# Designing a minibinder for a fasciclin domain-containing protein

The target is a fasciclin domain-containing protein from Flavobacteriaceae.

Target sequence: MRKYILTLGLVAAIFIGCEKQDYLIDGGVHDTKVDMTTYEYLQTNAVFDTLLLLIDRAGLKETINGDVTFFPPTDFSIKDYVTKRRGDTIAQNPFTDFTLEDIPVETLRDSLQMYIIPGKVNRDDLTEDQQVHETLLGTQVGVALIPVDDIYSTIVSTWPEYVFFTNIIGAGLDVPGTVPPEEELDIRNVCQTSGIETNTGVIHVLENSHTMFYYVQTHFSEL

Starting binder: MDYKKFFNSFLGAARKNKASPEVLEELRRLAREFQRTGDEKVLARFFKVFREFMAEVRARRAAQ

Predicted complex (target, then binder):
């Protein structure tokens, strides 16, 4: 009856429960204010339970509760990363494995800061043109609010607007007047829930299909 | 494994902040070593080099 045993079972149940709960963010909540910190807001939905363990381990609780805009990946994004990383690790050496505990604390702290920009960037601050922001780590992201013609737009007279989060990869600097190589094309993800104003900052939740840390497993599928 | 896009976001940011050829080559070397080995210590060194470079960049901006 130890809390540690329940925590281990909770991690496994979180991945199973996240599949049942991924529809909690279906179509998303937008433009709301909540009387809680950013960390407290994430605690209200089990889809962030693993993320919160990573945030705690990385020592980033006070950082996300600061005057920042956080683009949290969901636990589905984390599961996809672990699955892909394990597959590649085992393919290189079948006597090895990969778990989240294999990520050093400093690496985890650095990489999670790719999802944090200073200051509040909310939906009213955005247009269809990407705003370039520097993450706390020092990488660059674009943020835009884009109307999308989805299957349900015929119910309303205007297209719903979604926040898009773009990881800026090498493009533009290298090649005036030419197309960048495929490996330098930016990666864009939609936010399924956005414009959550907390007591201290802003949250825009990334889509479940975003693979955490932008990890790409391309060689596995050829076998 | 193909980590190219992951590492290119850092190389792009370093280049945009006018990183020296030595910093860029060290980041590239560590990225290639991680892609070959999957060694988390190599990735940690990559992040350390990038973080220290960005700290220098931010210090110069603050001195403006």
């Amino acid at each position: 009856m130890r809390k540690y045993i329940l925590t281990l079972g909770l991690v496994a149940a979180i991945f199973i429960g996240c599949e049942k709960q991924d529809y909690l963010i279906d179509g998303g909540v937008h433009d709301t204010k909540v009387d809680m910190t950013t960390y407290e807001y994430l605690q209200t939905n089990a889809v962030f339970d693993t993320l919160l363990l990573l945030i705690d381990r990385a020592g980033l609780k006070e950082t996300i509760n600061g005057d920042v805009t956080f683009f949290p990946p969901t636990d589905f994004s984390i599961k996809d990363y672990v699955t892909k990383r394990r597959g590649d690790t085992i393919a290189q050496n079948p006597f090895t494995d990969f778990t989240l505990e294999d990520i050093p604390v400093e690496t985890l702290r650095d990489s999670l800061q790719m999802y944090i920009i200073p200051g509040k960037v909310n939906r009213d601050d955005l247009t269809e043109d990407q705003q370039v922001h520097e993450t706390l780590l020092g990488t660059q992201v674009g943020v835009a609010l884009i109307p999308v013609d989805d299957i349900y737009s015929t119910i309303v007279s205007t297209w719903p607007e979604y926040v898009f989060f773009t990881n800026i990869i090498g493009a533009g600097l290298d090649v005036p007047g030419t197309v960048p190589p495929e490996e330098e094309l930016d990666i864009r993800n939609v936010c399924q829930t956005s414009g959550i104003e907390t007591n201290t900052g802003v949250i825009h939740v990334l889509e479940n299909s975003h693979t955490m840390f932008y990890y790409v497993q391309t060689h596995f599928s050829e076998l | 494994m193909d980590y190219k896009k992951f590492f290119n976001s850092f190389l792009g940011a370093a280049r945009k902040n006018k990183a020296s050829p030595e910093v860029l080559e060290e980041l590239r070397r560590l990225a290639r070593e991680f892609q070959r080995t999957g060694d988390e210590k190599v990735l940690a060194r990559f992040f350390k080099v990038f973080r220290e470079f960005m700290a220098e960049v931010r210090a110069r901006r603050a001195a403006q």

All structures and binding effects here are computed predictions, not experimental observations.

## Round 1: A13->E and R61->M

In the binder, A13 of helix 1 grazes target G138 and T139, while R61 of helix 3 forms a salt bridge with target E134. The double mutant is predicted to bind far less avidly than the starting design, our first incumbent. No reliable bound arrangement emerges, so neither crowding at 13 nor the loss of charge at 61 can be singled out.

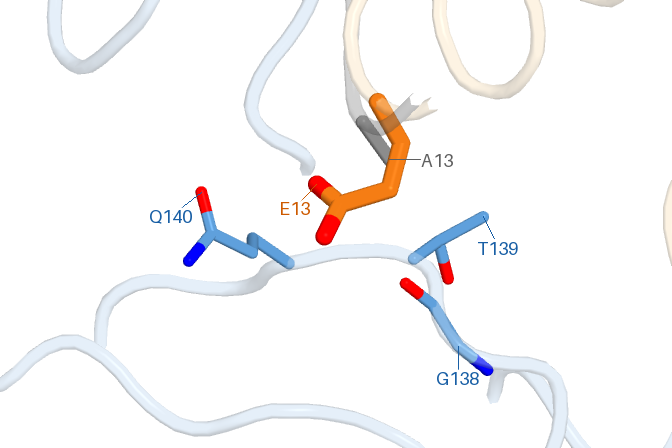
A13->E near target G138, T139 and Q140, with the old side chain gray, the new one orange and target residues blue. Throughout, dashed lines are the polar contacts of just the one model drawn; the description keeps to bonds found in a majority of the models.

## Round 2: K5->N

Binder K5, in helix 1, rests against target I169, E183 and I187 and hydrogen-bonds to the backbone of E182 and L185. K5->N is predicted to be binding-neutral and is not kept. Asparagine retains only the isoleucine contacts, while binder Y3 gains a hydrogen bond to target Y81. The lysine's hydrogen bonds seem dispensable or compensated.

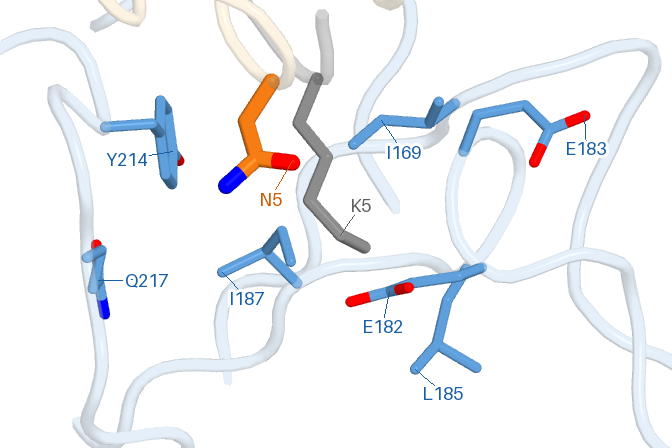
K5->N among target I169, E182, E183, L185 and I187.

## Round 3: R51->L

Binder R51, in helix 3, pairs with the charge of target D110. Judged against the incumbent, the variant's modelled hold on the target is looser, and R51 stays. Leucine lies against target D110 and L137, but hydrophobic contact apparently cannot replace the salt bridge.

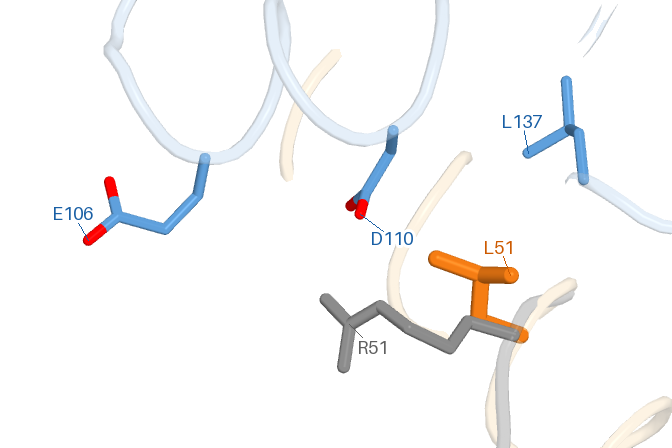
R51->L beside target E106, D110 and L137.

## Round 4: M1->Q

The binder's terminal M1 leans on target D88. When glutamine is introduced, the predicted complex is about as tight, and the incumbent stands. Q1 also leans on D88, suggesting that this contact does not require a hydrophobic side chain.

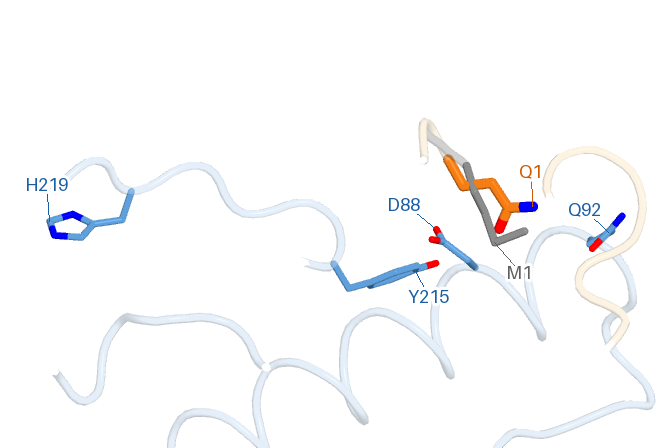
M1->Q near target D88 and Q92.

## Round 5: E40->S

Binder E40, in helix 3, makes a salt bridge with target R85 and sits against P104. The computed verdict is a severely impaired binder, so E40 stays. Serine only skims target R85, D102 and P104. Short and uncharged, it probably lacks both the reach and the attraction this site needs.

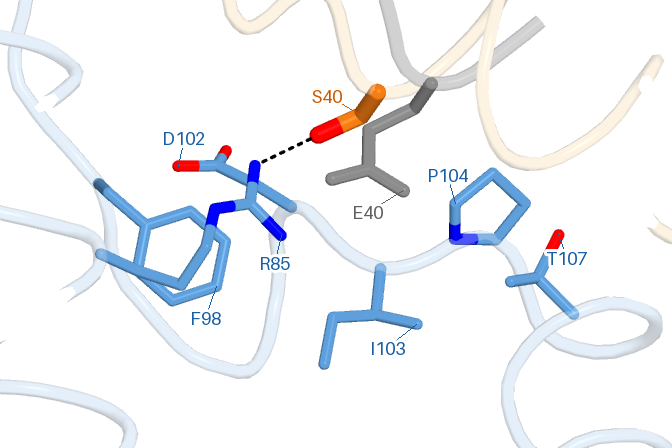
E40->S with target R85, D102 and P104.

## Round 6: E40->R and F47->W

Binder E40 pairs with target R85, and F47, further along helix 3, lies across target T107, D110, S111 and L137. This mutant should, by prediction, bind far less avidly than the incumbent and is discarded. The model cannot place it confidently. Charge reversal at 40 is a plausible cause given round 5, but the larger ring at 47 may contribute.

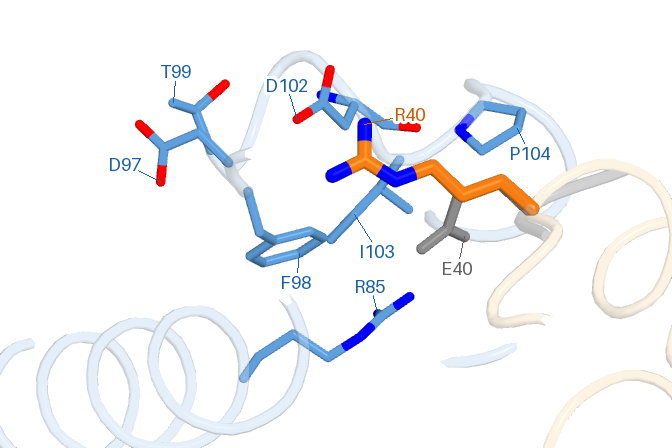
E40->R near target R85, D102 and P104, with the variant laid onto the earlier design's pose.

## Round 7: A44->K and F50->L

In binder helix 3, A44 brushes target T107, and F50 covers target L137, G138 and T139. The pair is a large predicted loss for binding and is dropped. With no dependable bound structure, we cannot distinguish the cost of a long, charged lysine from that of removing a flat aromatic ring.

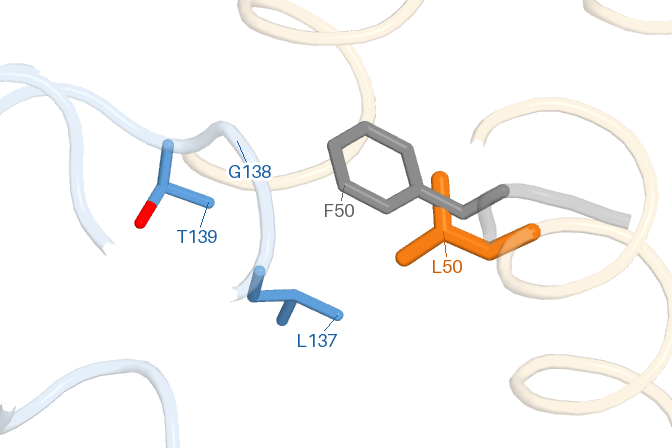
F50->L by target L137, G138 and T139.

## Round 8: K16->R and R36->E

Binder K16, in helix 1, contacts and hydrogen-bonds to target Q140. Binder R36, in helix 2, scarcely reaches target Q92. The variant's predicted hold is firmer, and it becomes the incumbent.

R16 keeps the Q140 interactions, touches target G172 and hydrogen-bonds to the backbone of G170, as suits arginine's broad, donor-rich tip. E36 remains marginal to Q92. The new contacts are at 16, but the replacements come together, so neither earns the credit alone.

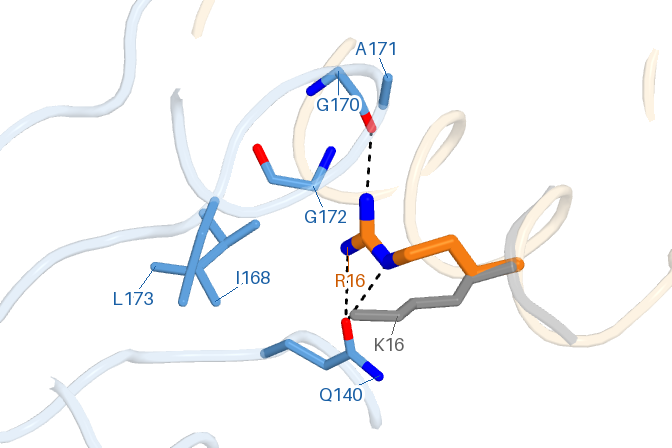
K16->R with target Q140, G170 and G172.

## Round 9: G38->L

Binder G38, in the loop before helix 3, makes only glancing contact with target R85 and Q92. With leucine here, the modelled complex is tighter, and this variant takes over as incumbent.

L38 settles against D88 and Q92 on a target helix. Binder M1 also gains contact with target K84 and R85, and binder Y3 with D88. Leucine probably fills space that glycine leaves empty: even polar target residues offer carbon atoms to pack against.

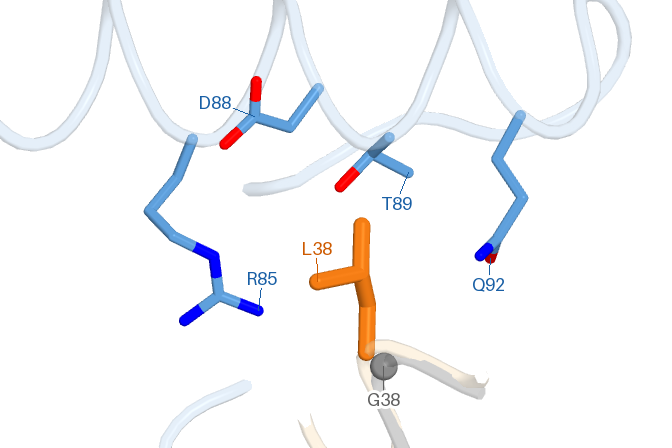
G38->L beside target R85, D88, T89 and Q92.

## Round 10: G12->L and R58->V

Binder G12, in helix 1, just reaches target G170. Binder R58, in helix 3, forms a salt bridge with target E134 and hydrogen-bonds to the backbone of T135 and L136. The prediction is a greatly impaired binder, which is rejected.

L12 meets the target loop from I168 to A171, but binder N8 and R16 lose their hydrogen bonds to G170, and V58 makes no lasting contact. Disturbing the loop, losing the arginine, or both could outweigh the added packing.

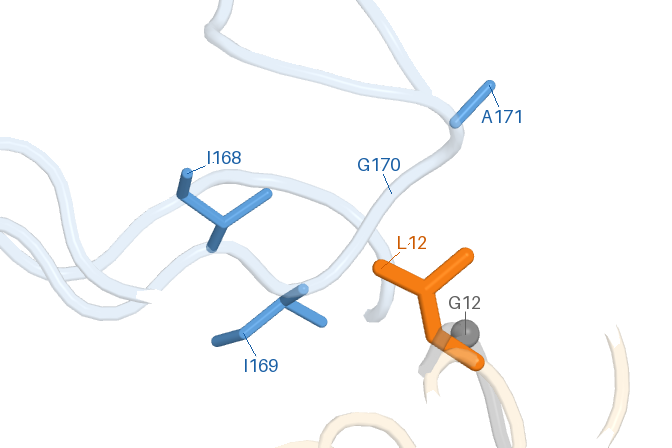
G12->L against target I168, I169, G170 and A171.

## Round 11: R16->E and F47->L

Binder R16 engages target Q140, G170 and G172, while F47 spans target T107, D110, S111 and L137. The mutant is expected to bind about as the incumbent does and is not adopted. E16 loses the hydrogen bonds, and L47 retains only T107 and D110. The contacts do not explain this tolerance, but it cautions against calling R16 essential.

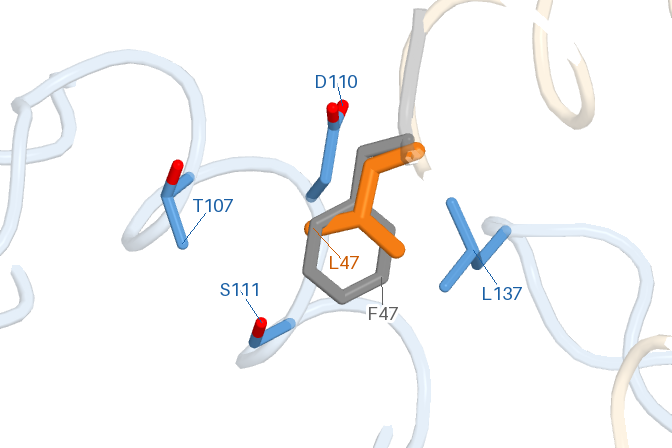
F47->L with target T107, D110, S111 and L137.

## Round 12: A31->G

Binder A31, in helix 2, has no persistent contact with the target. A31->G is computed to be binding-neutral, and alanine stays. Glycine makes no contact either. Some contacts lapse elsewhere, including the hydrogen bond from binder S9 to target N167, apparently at little cost.

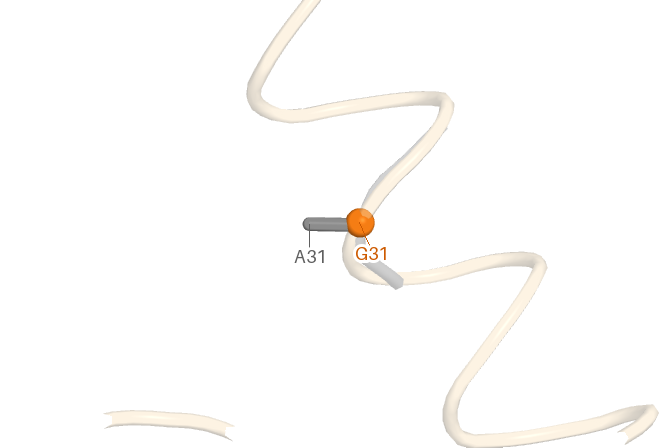
A31->G, with no target residue close enough to be drawn.

## Round 13: E40->P and R61->Y

Binder E40 and R61 form salt bridges with target R85 and E134, respectively. The variant's predicted hold is much looser than the incumbent's, so both residues stay. P40 keeps only the contact with target P104, and Y61 finds no stable partner. Losing E40 could suffice, as round 5 suggests, leaving R61's importance unresolved.

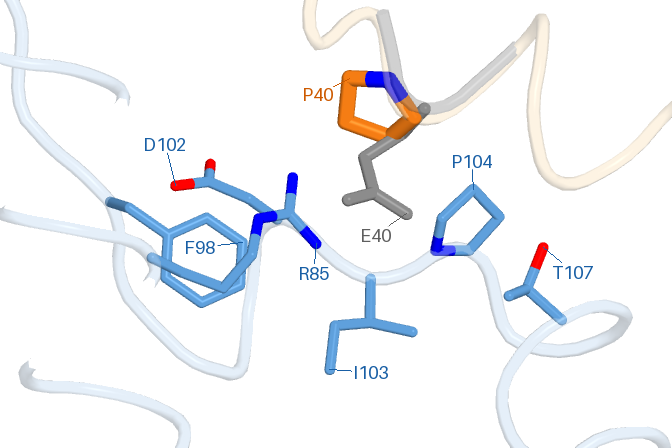
E40->P near target R85 and P104.

## Round 14: R51->N

In the incumbent, binder R51 makes salt bridges with target E106 and D110. When asparagine replaces it, the predicted complex is far weaker, and the replacement is rejected.

N51 hydrogen-bonds to D110, while binder F47 loses contact with target S111 and L137, and F50 with G138. Neither leucine nor asparagine substitutes for arginine, suggesting that this acidic patch calls for a long, positive side chain.

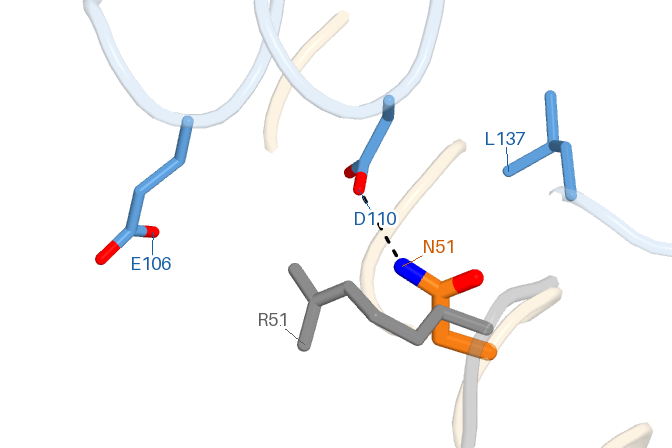
R51->N beside target E106, D110 and L137.

## Round 15: R16->W and A44->M

Binder R16 hydrogen-bonds to target Q140 and the G170 backbone, while A44 lightly touches target T107. The computed verdict is an equivalent binder, and the incumbent remains. W16 rests on Q140 without those hydrogen bonds, and M44 reaches target P104 and E106. Gains and losses may cancel, or both positions may simply be permissive.

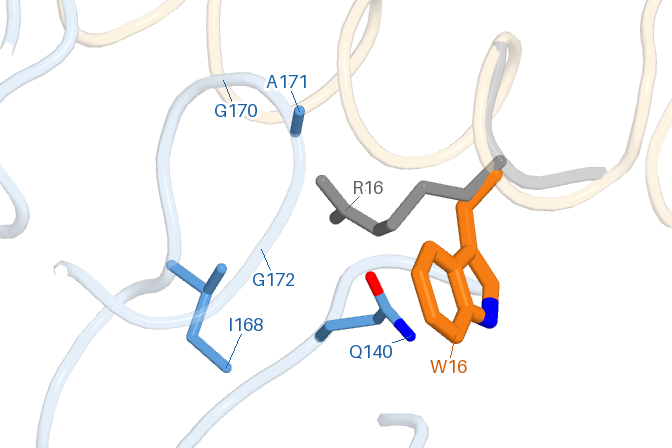
R16->W near target Q140, G170 and G172.

## Round 16: E40->R and L43->Y

Binder E40 pairs with target R85, and L43, a turn along helix 3, sits on target T107. The mutant is predicted to bind far less avidly than the incumbent and is set aside.

R40 finds a salt bridge with target D102 but brings positive charge close to R85, while Y43 still contacts T107. Repulsion and loss of the original pairing fit the other results at 40, although tyrosine's share is unknown.

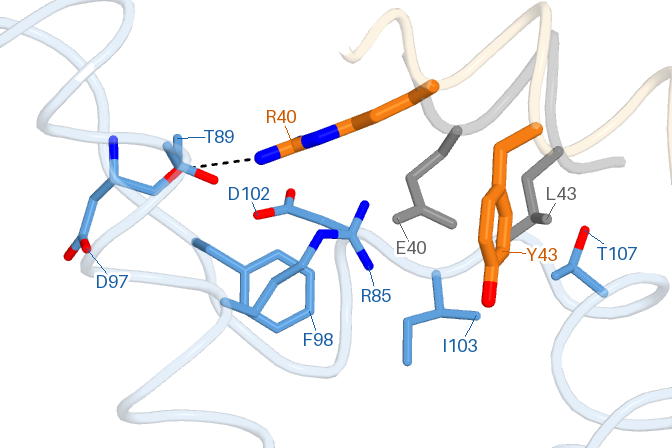
E40->R and L43->Y among target R85, D102 and T107.

## The best design

The overall best is the round 9 design, carrying K16->R, R36->E and G38->L. It is predicted to bind far better than the start, with a confidently modelled interface.

Final sequence: MDYKKFFNSFLGAARRNKASPEVLEELRRLAREFQETLDEKVLARFFKVFREFMAEVRARRAAQ

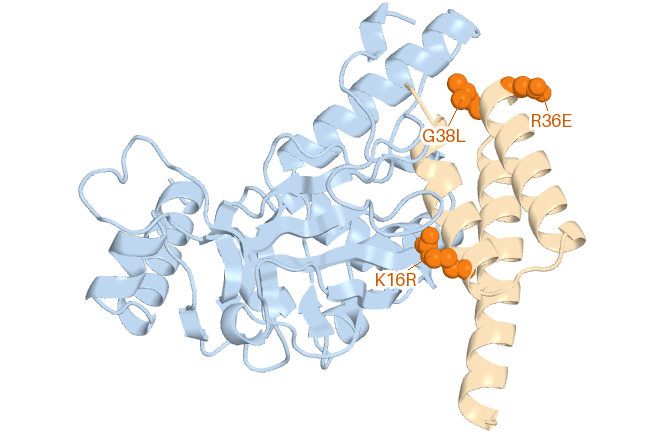
The whole final complex, with the target pale blue, the binder pale orange and side chains that differ from the start as orange spheres.

## What this target wants from a binder

The predictions most clearly favor complementary charges on binder helix 3: glutamate at 40 facing target R85, and arginine at 51 facing target E106 and D110. They also favor leucine over glycine at binder 38, against target D88 and Q92.

Binder F6, F10, F47 and F50 supply aromatic packing around target M114 and L137, and binder R58 and R61 pair with target E134. Keeping these is prudent, although none is tested alone and leucine at 47 is tolerated alongside E16. The models prefer R16 with E36 to the starting pair, yet binder 16 appears permissive, as do 1, 5 and 31.

Above all, the predictions argue against removing or reversing the charge at binder 40 and against neutral side chains at 51. Bulk at binder 12 or 13, close to the target, is suspect, though that evidence comes only from paired replacements.